Q: How does a nanobody grip a mostly helical surface where greasy side chains, which favor burial, lie among charged ones, which favor water? The target is the symmetrical bis(5'-nucleosyl)-tetraphosphatase from Deinococcus, possibly just one domain of it. Both chains are numbered sequentially, with no antibody scheme.

Target sequence: MVKPRRFEHVLRVAELARDIALAGGLDAERAYLAGILHDVARDLPDHELLRLAPPECDIDSAHPLALHGRAGRTLLEHWGVTDRIILEAVEDHTTGPRAGNPVSACVYIADVSEPGRGVNDDIRALALTDLNAALSRAITSKVIYLQGRHIQVHPRTLQTYRTLQP

Starting nanobody: QVQLQESGGGLVQAGGSLRLSCAASGSTGNKIRMGWYRQAPGKQRELVAAIYGNGKTGYANSVKGRFTISRDNAANTVYLQMNSLKPEDTAVYYCNVLGIGGGRRLKLYWGQGTQVTVSS

This is the structural model for those sequences.
Amino acid sequence: MVKPRRFEHVLRVAELARDIALAGGLDAERAYLAGILHDVARDLPDHELLRLAPPECDIDSAHPLALHGRAGRTLLEHWGVTDRIILEAVEDHTTGPRAGNPVSACVYIADVSEPGRGVNDDIRALALTDLNAALSRAITSKVIYLQGRHIQVHPRTLQTYRTLQP
Amino acid sequence: QVQLQESGGGLVQAGGSLRLSCAASGSTGNKIRMGWYRQAPGKQRELVAAIYGNGKTGYANSVKGRFTISRDNAANTVYLQMNSLKPEDTAVYYCNVLGIGGGRRLKLYWGQGTQVTVSS
């Protein structure tokens, strides 16, 4: 069973991702659909996450929740979804969007800044005028926060961070 | 092309029960998620319940323990059993299906809505 707060969060993410995409002249329908689906694996137990998304690094093995984006992609592929833009957006929502997928960026930003989060209002507002700037701020802040606390940053997050550097 | 038709709404006393049905017609390819949303006057639309392709269900906190979502794949129908109804459950209830339509694209389908009114 998906937790009630997760249900409300999912709707708010989908609506915000659509709005960000509309503001940027991007594919709002895909952004909405990816938002609806992004947390499909979020509340699975660790052993199911590990089964659906084999670890790629020590962080994945130690903290299987990091896998729920990749596990979500596996579930959707099992159900017949073939849309790479949506699949990538779901996969990358936990660790950061890959280059060349602005729909994934919309979903990532919506996930961390939707109104029910109670934080990141500045990032949400920035995304409606400059998605790339909002993404750079969100990813950079995450990397700095984790490094300042001596917490290992996920390799995929570092990949996203590198793609945002000039 | 999927068309959705809700039924089972109406007027009921507080504490009563209703069962909503949503029949889908057209292409029935894989349905990723089926659900119920509601919208009360002057309120934002909210997710009430959903059932996923793997049978997993989810409920909004406001209805958990009172509402049950289920489906009949043979009849292409999703149901919402609503028990212990309260006046705050008064809303238009919309059926929603996320499925794979023609051309293997994900599509989101909405019903027309059915009114549920719970009197005190």

A: It needs to cover the nonpolar patches without stranding polar groups. Every structure and outcome here is computed rather than measured, so anything said about binding is a prediction.

In the starting model, the binder's CDR1 lies against target W79 and V81. CDR2 and nearby framework residues cover target F7, V40 and the N-terminus, with binder T57 hydrogen-bonded backbone to backbone with target V2. CDR3 meets target Y32, L37 and the stretch from G80 to I86. This design is the current lead, the one each mutation is made on and compared with.

Q: The first step is I32P+K56R, in CDR1 and CDR2. How does it do?

A: It underperforms badly in silico. Binder I32 rests against target W79 and V81, and binder K56 against target M1, but the variant has no reliable placement. Proline may distort CDR1, though this pair cannot separate the two mutations.

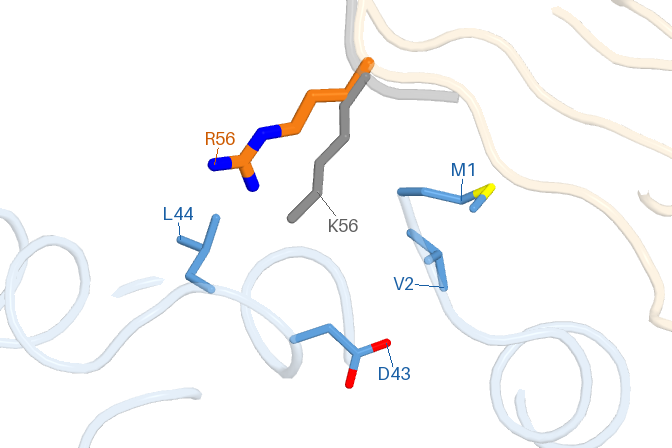
K56R, with the variant laid onto the earlier design's pose near target M1, V2, D43 and L44; the old side chain is gray, the new one orange and the target's residues blue. In every panel, a dashed line is a polar contact in that particular model; the discussion ignores those that don't recur across predictions.

Q: What about R104G in CDR3?

A: It makes no real difference in silico. The arginine only grazes target T82, and glycine brushes target G80 through D83. Binder G103 gains a backbone hydrogen bond to target T82 and binder I100 reaches target W79, while binder K64 leaves target M1. The arginine seems dispensable, but the current lead stays.

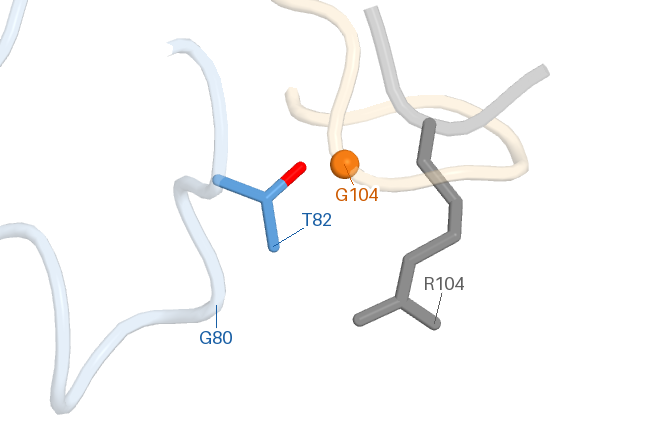
R104G beside target G80 and T82.

Q: And G58F, in CDR2?

A: That underperforms by a wide margin in silico. The glycine lightly touches target M1, V2 and F7; with phenylalanine, no trustworthy complex emerges. Replacing glycine might disturb the backbone pairing with target V2 next door, but that is an inference.

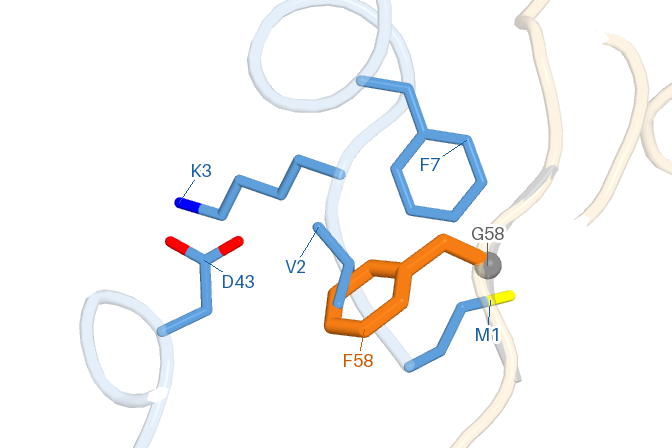
G58F, laid onto the earlier design's pose, near target M1, V2, F7 and D43.

Q: How does N30I+G58N, across CDR1 and CDR2, fare?

A: In silico it underperforms severely, and its position on the target is uncertain. Binder N30 hydrogen-bonds to the backbone of target W79, which an isoleucine side chain cannot do. Binder G58 is also replaced again, so either mutation could be responsible.

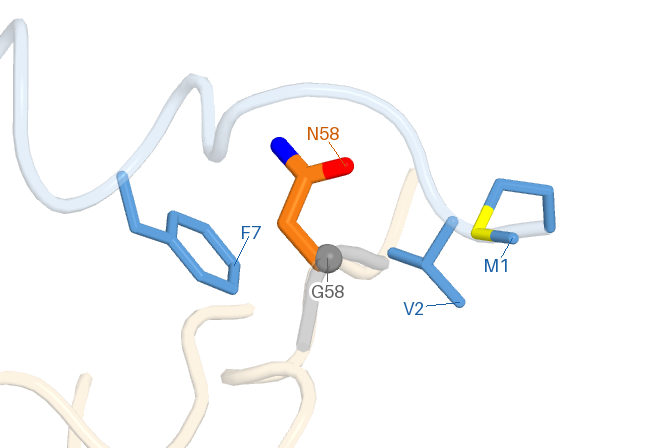
G58N near target M1, V2 and F7.

Q: What does R105Y do in CDR3?

A: It underperforms in silico. Binder R105 sits near target R30, so removing a like charge might seem helpful, but tyrosine finds no lasting partner. Elsewhere, binder L98 gains target L33, binder R104 makes a backbone hydrogen bond to target T82, and binder L47 replaces Y37 against target L11. Binder N61 and K64 lose target P4 and M1. These mixed changes do not explain the decline.

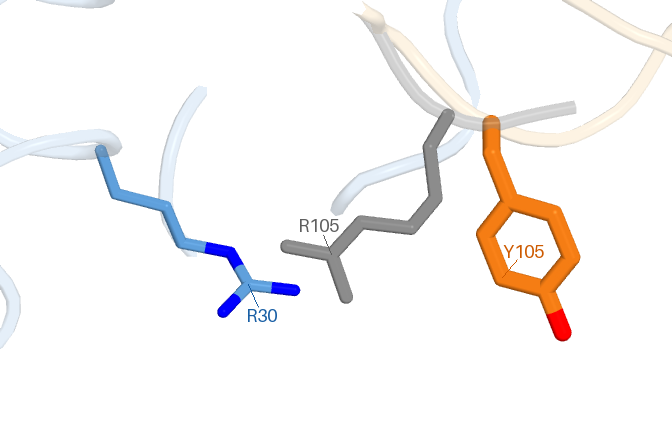
R105Y near target R30.

Q: And L108R, further along CDR3?

A: It holds level in silico. Leucine leans on target Y32; arginine keeps that contact, adds target L33 and forms a salt bridge with target E29. The framework contacts shift as they do with R105Y. An exposed salt bridge may barely repay the cost of shedding water, and the mutation is not kept.

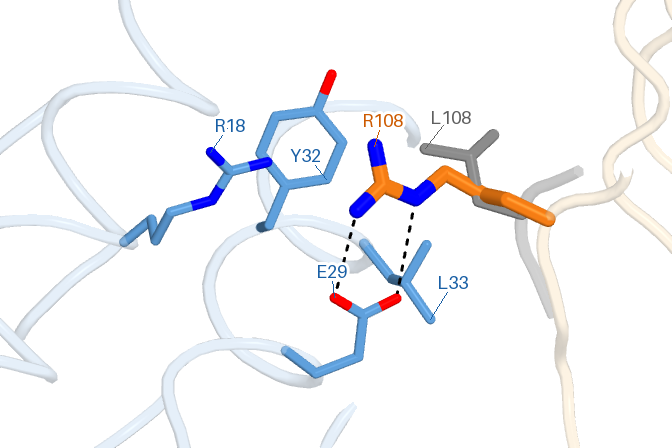
L108R among target R18, E29, Y32 and L33.

Q: What comes of G58Q+L106F, in CDR2 and CDR3?

A: The pair underperforms heavily in silico, with no dependable docking. In the current lead, binder L106 nestles against target V81 and I86, where a rigid ring may fit poorly. Since binder G58 changes too, the blame cannot be assigned.

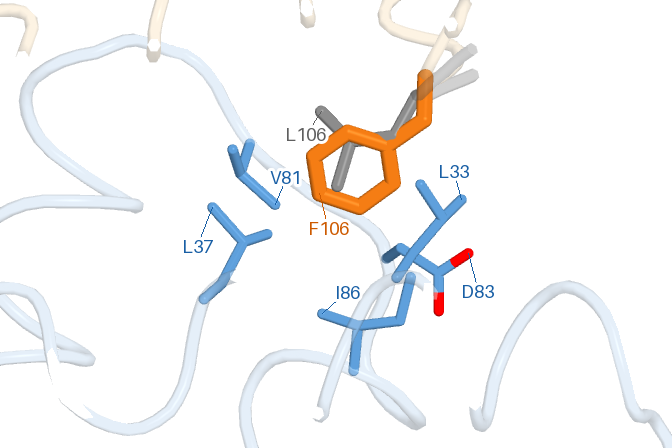
L106F near target L33, V81 and I86.

Q: How about L98Y+R104Q, both in CDR3?

A: This variant underperforms sharply in silico and has no well-defined binding mode. Binder L98 contacts target L37, while binder R104 hardly reaches target T82. Because R104G is tolerated, the bulky tyrosine is the likelier cause, though it is not tested alone.

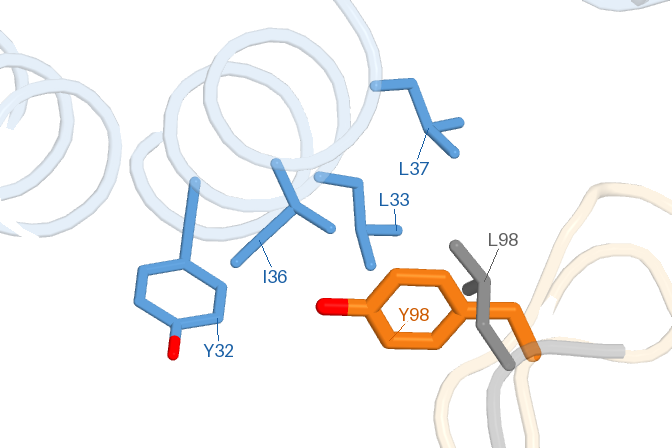
L98Y near target Y32, L33, I36 and L37.

Q: And I32L+L98W, in CDR1 and CDR3?

A: In silico, it underperforms greatly. The contacts of binder I32 with target W79 and V81, and of binder L98 with target L37, give way to an unresolved placement. Both replacements are hydrophobic, which suggests that shape matters at one or both positions.

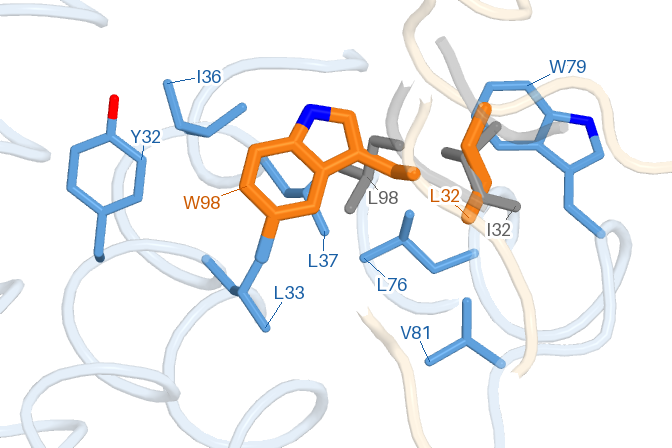
L98W and I32L near target I36, L37, W79 and V81.

Q: What happens with K56R+T57A in CDR2?

A: It outperforms the current lead in silico and takes its place. Where lysine lies against target M1, arginine hydrogen-bonds to the backbone of target V40 and touches target L44. Binder A57 keeps the bond to target V2, which uses only backbone atoms. Binder K64 loses target M1, and binder L106 loses target I86.

Arginine's reach and hydrogen-bond donors plausibly help, but neither mutation is isolated. The result also points to proline as the trouble in I32P+K56R.

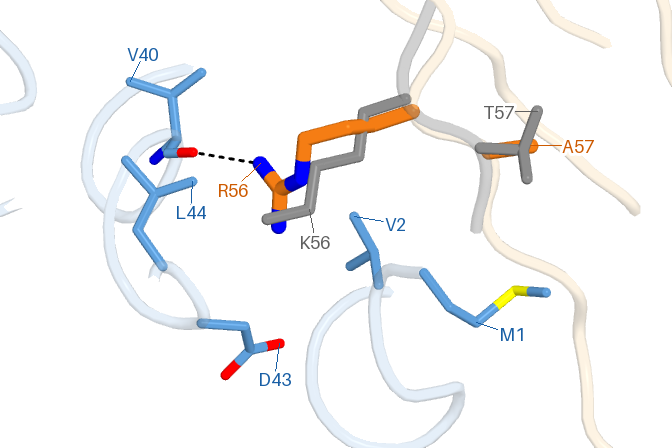
K56R and T57A near target M1, V2, V40, D43 and L44.

Q: On that background, what does G53R do in CDR2?

A: It outperforms in silico and becomes the current lead. Glycine has no persistent contact, whereas arginine lies against target W79. This single mutation earns the credit, probably because its long chain and flat, charged tip suit an aromatic ring.

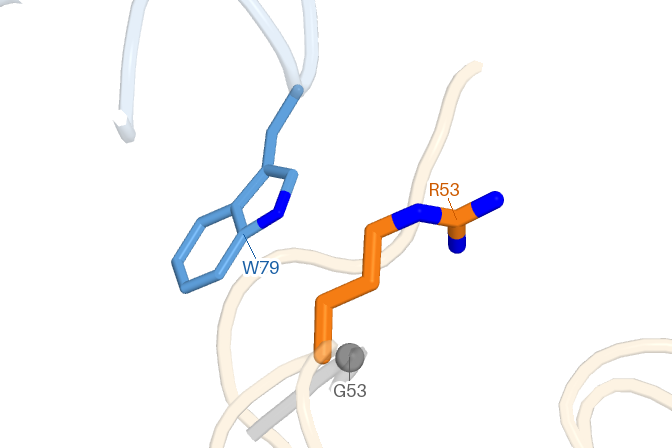
G53R beside target W79.

Q: How does L98I+K107S fare in CDR3?

A: The outcome is essentially unchanged in silico. Binder residue 98 trades target L37 for L33 and I36. Binder K107 has no stable partner, and serine only skims target E29 and L33. Binder R105, L106 and L108 pick up target E29, I86 and Y32 respectively, the first through a salt bridge. The loop seems to resettle into an equivalent fit, and neither mutation is carried forward.

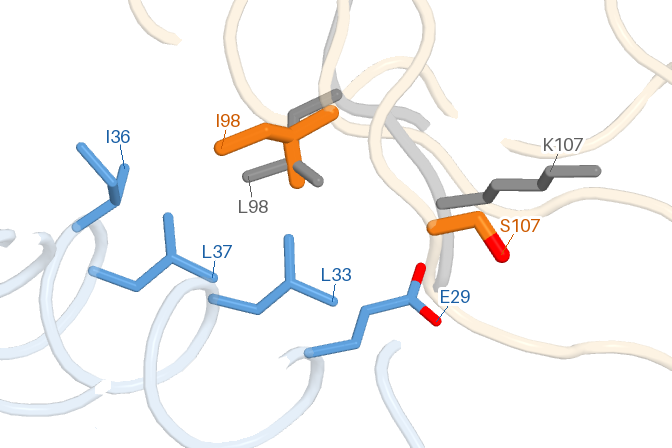
L98I and K107S near target E29, L33, I36 and L37.

Q: And G102R, also in CDR3?

A: It neither outperforms nor underperforms in silico. Glycine and arginine both lack a consistent target contact, so the added charge presumably faces solvent. The current lead stands.

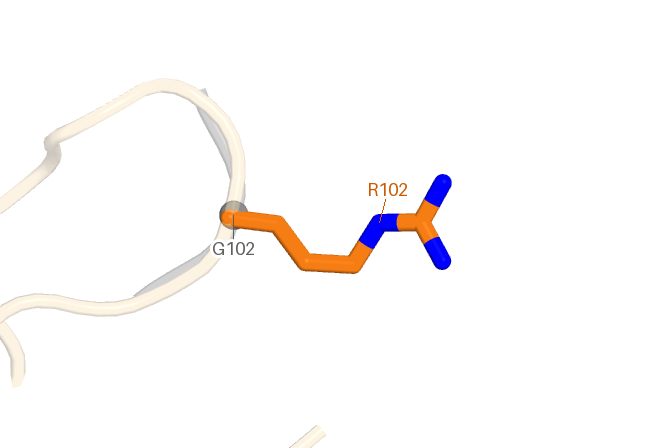
G102R, with no target residue close enough to be drawn.

Q: What about I32N in CDR1?

A: It underperforms drastically in silico, leaving no credible arrangement of the complex. Isoleucine fits against target W79 and V81, and asparagine would put a polar amide on that nonpolar patch. This step shows that a change at binder position 32 can be enough to lose the predicted fit.

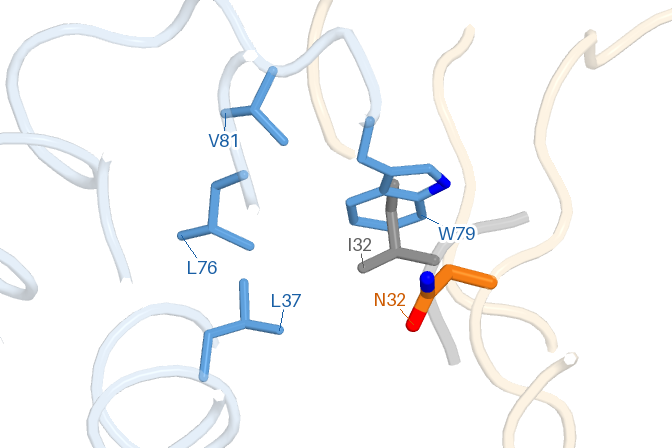
I32N near target L37, L76, W79 and V81.

Q: How does I32V+Y52R do, in CDR1 and CDR2?

A: In silico the pair underperforms by a long way and cannot be placed with confidence. Valine shortens the side chain facing target W79 and V81. Arginine replaces binder Y52, which hydrogen-bonds to the backbone of target I36 and covers target V40. Either loss could account for the result.

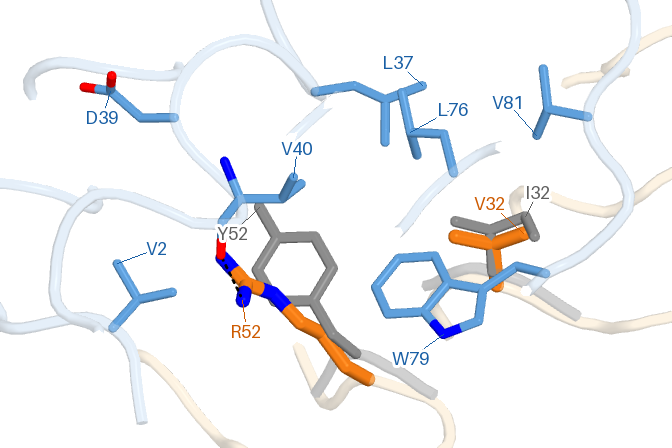
Y52R and I32V near target L37, D39, V40, W79 and V81.

Q: And L106F by itself?

A: It underperforms markedly in silico, with no settled position on the target. In the current lead, binder L106 sits against target L33, and the ring probably cannot match leucine's shape there. L106F may therefore have contributed to the result of G58Q+L106F, although that background differs.

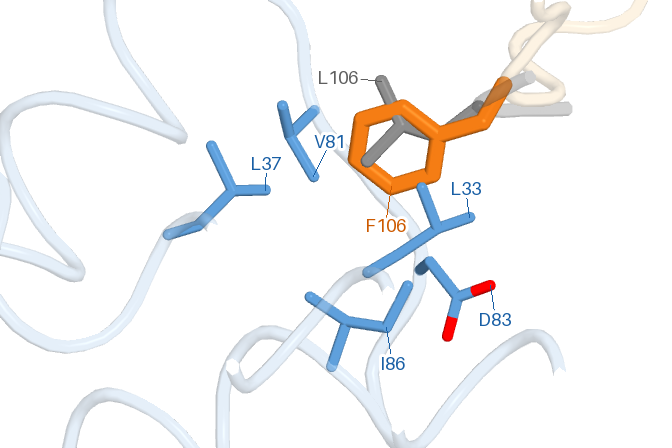
L106F among target L33, L37, V81, D83 and I86.

Q: What does R53F+G58W do in CDR2?

A: It underperforms in silico and is set aside, though the complex stays defined. Binder F53 touches target W79, as the arginine does. Binder W58 presses against target F7 and V10, where glycine only grazes V2 and F7, and binder N61 regains target P4. The contacts do not explain the drop, and either mutation may cause it. Since tryptophan can be accommodated here, bulk alone is an unlikely explanation for G58F.

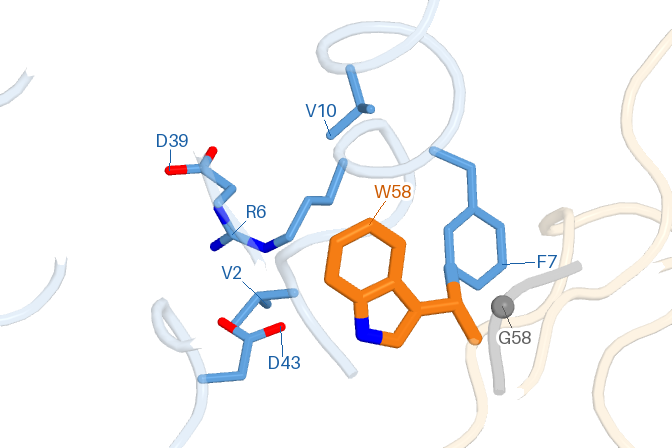
G58W near target V2, R6, F7, V10 and D43.

Q: Which design comes out best overall?

A: The one carrying G53R+K56R+T57A, all in CDR2. It far outperforms the start in silico, and its interface is predicted with confidence. In that model, binder R56 rests against target D43, so its exact partners are less certain than its general location.

Final sequence: QVQLQESGGGLVQAGGSLRLSCAASGSTGNKIRMGWYRQAPGKQRELVAAIYRNGRAGYANSVKGRFTISRDNAANTVYLQMNSLKPEDTAVYYCNVLGIGGGRRLKLYWGQGTQVTVSS

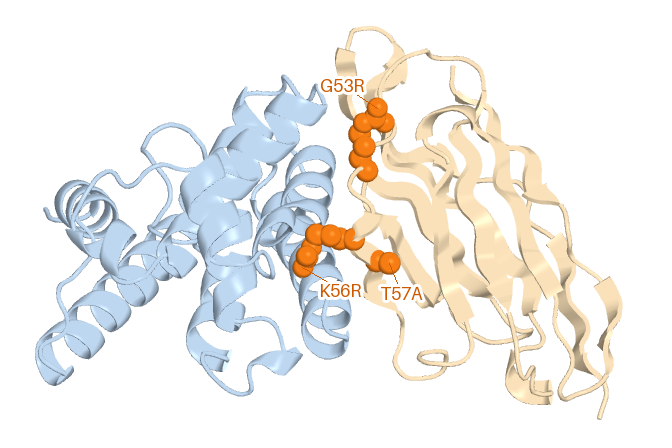
The whole final complex, with the target pale blue, the binder pale orange and the side chains that differ from the start as orange spheres.

Q: So what does this target want from a binder?

A: The predictions favor surrounding target W79, with isoleucine at binder position 32 against it and V81, arginine at 53 alongside, and asparagine at 30 bonding to its backbone, with N54 also in contact. They favor aliphatic side chains against target L33, I36 and L37: leucine or isoleucine at binder 98 and leucine at 106.

In the best model, binder L47 and A50 cover target F7, and binder Y52 spans target I36 and V40, though none is tested alone. Arginine at binder 56 is favored together with alanine at 57, whose backbone pairs with target V2.

The predictions argue against aromatic rings at binder 98 and 106, tyrosine at 105, and replacing binder I32 or G58, although much of that evidence comes from paired mutations. Extra arginines at binder 102 or 108 bring no computed gain, even where a salt bridge forms.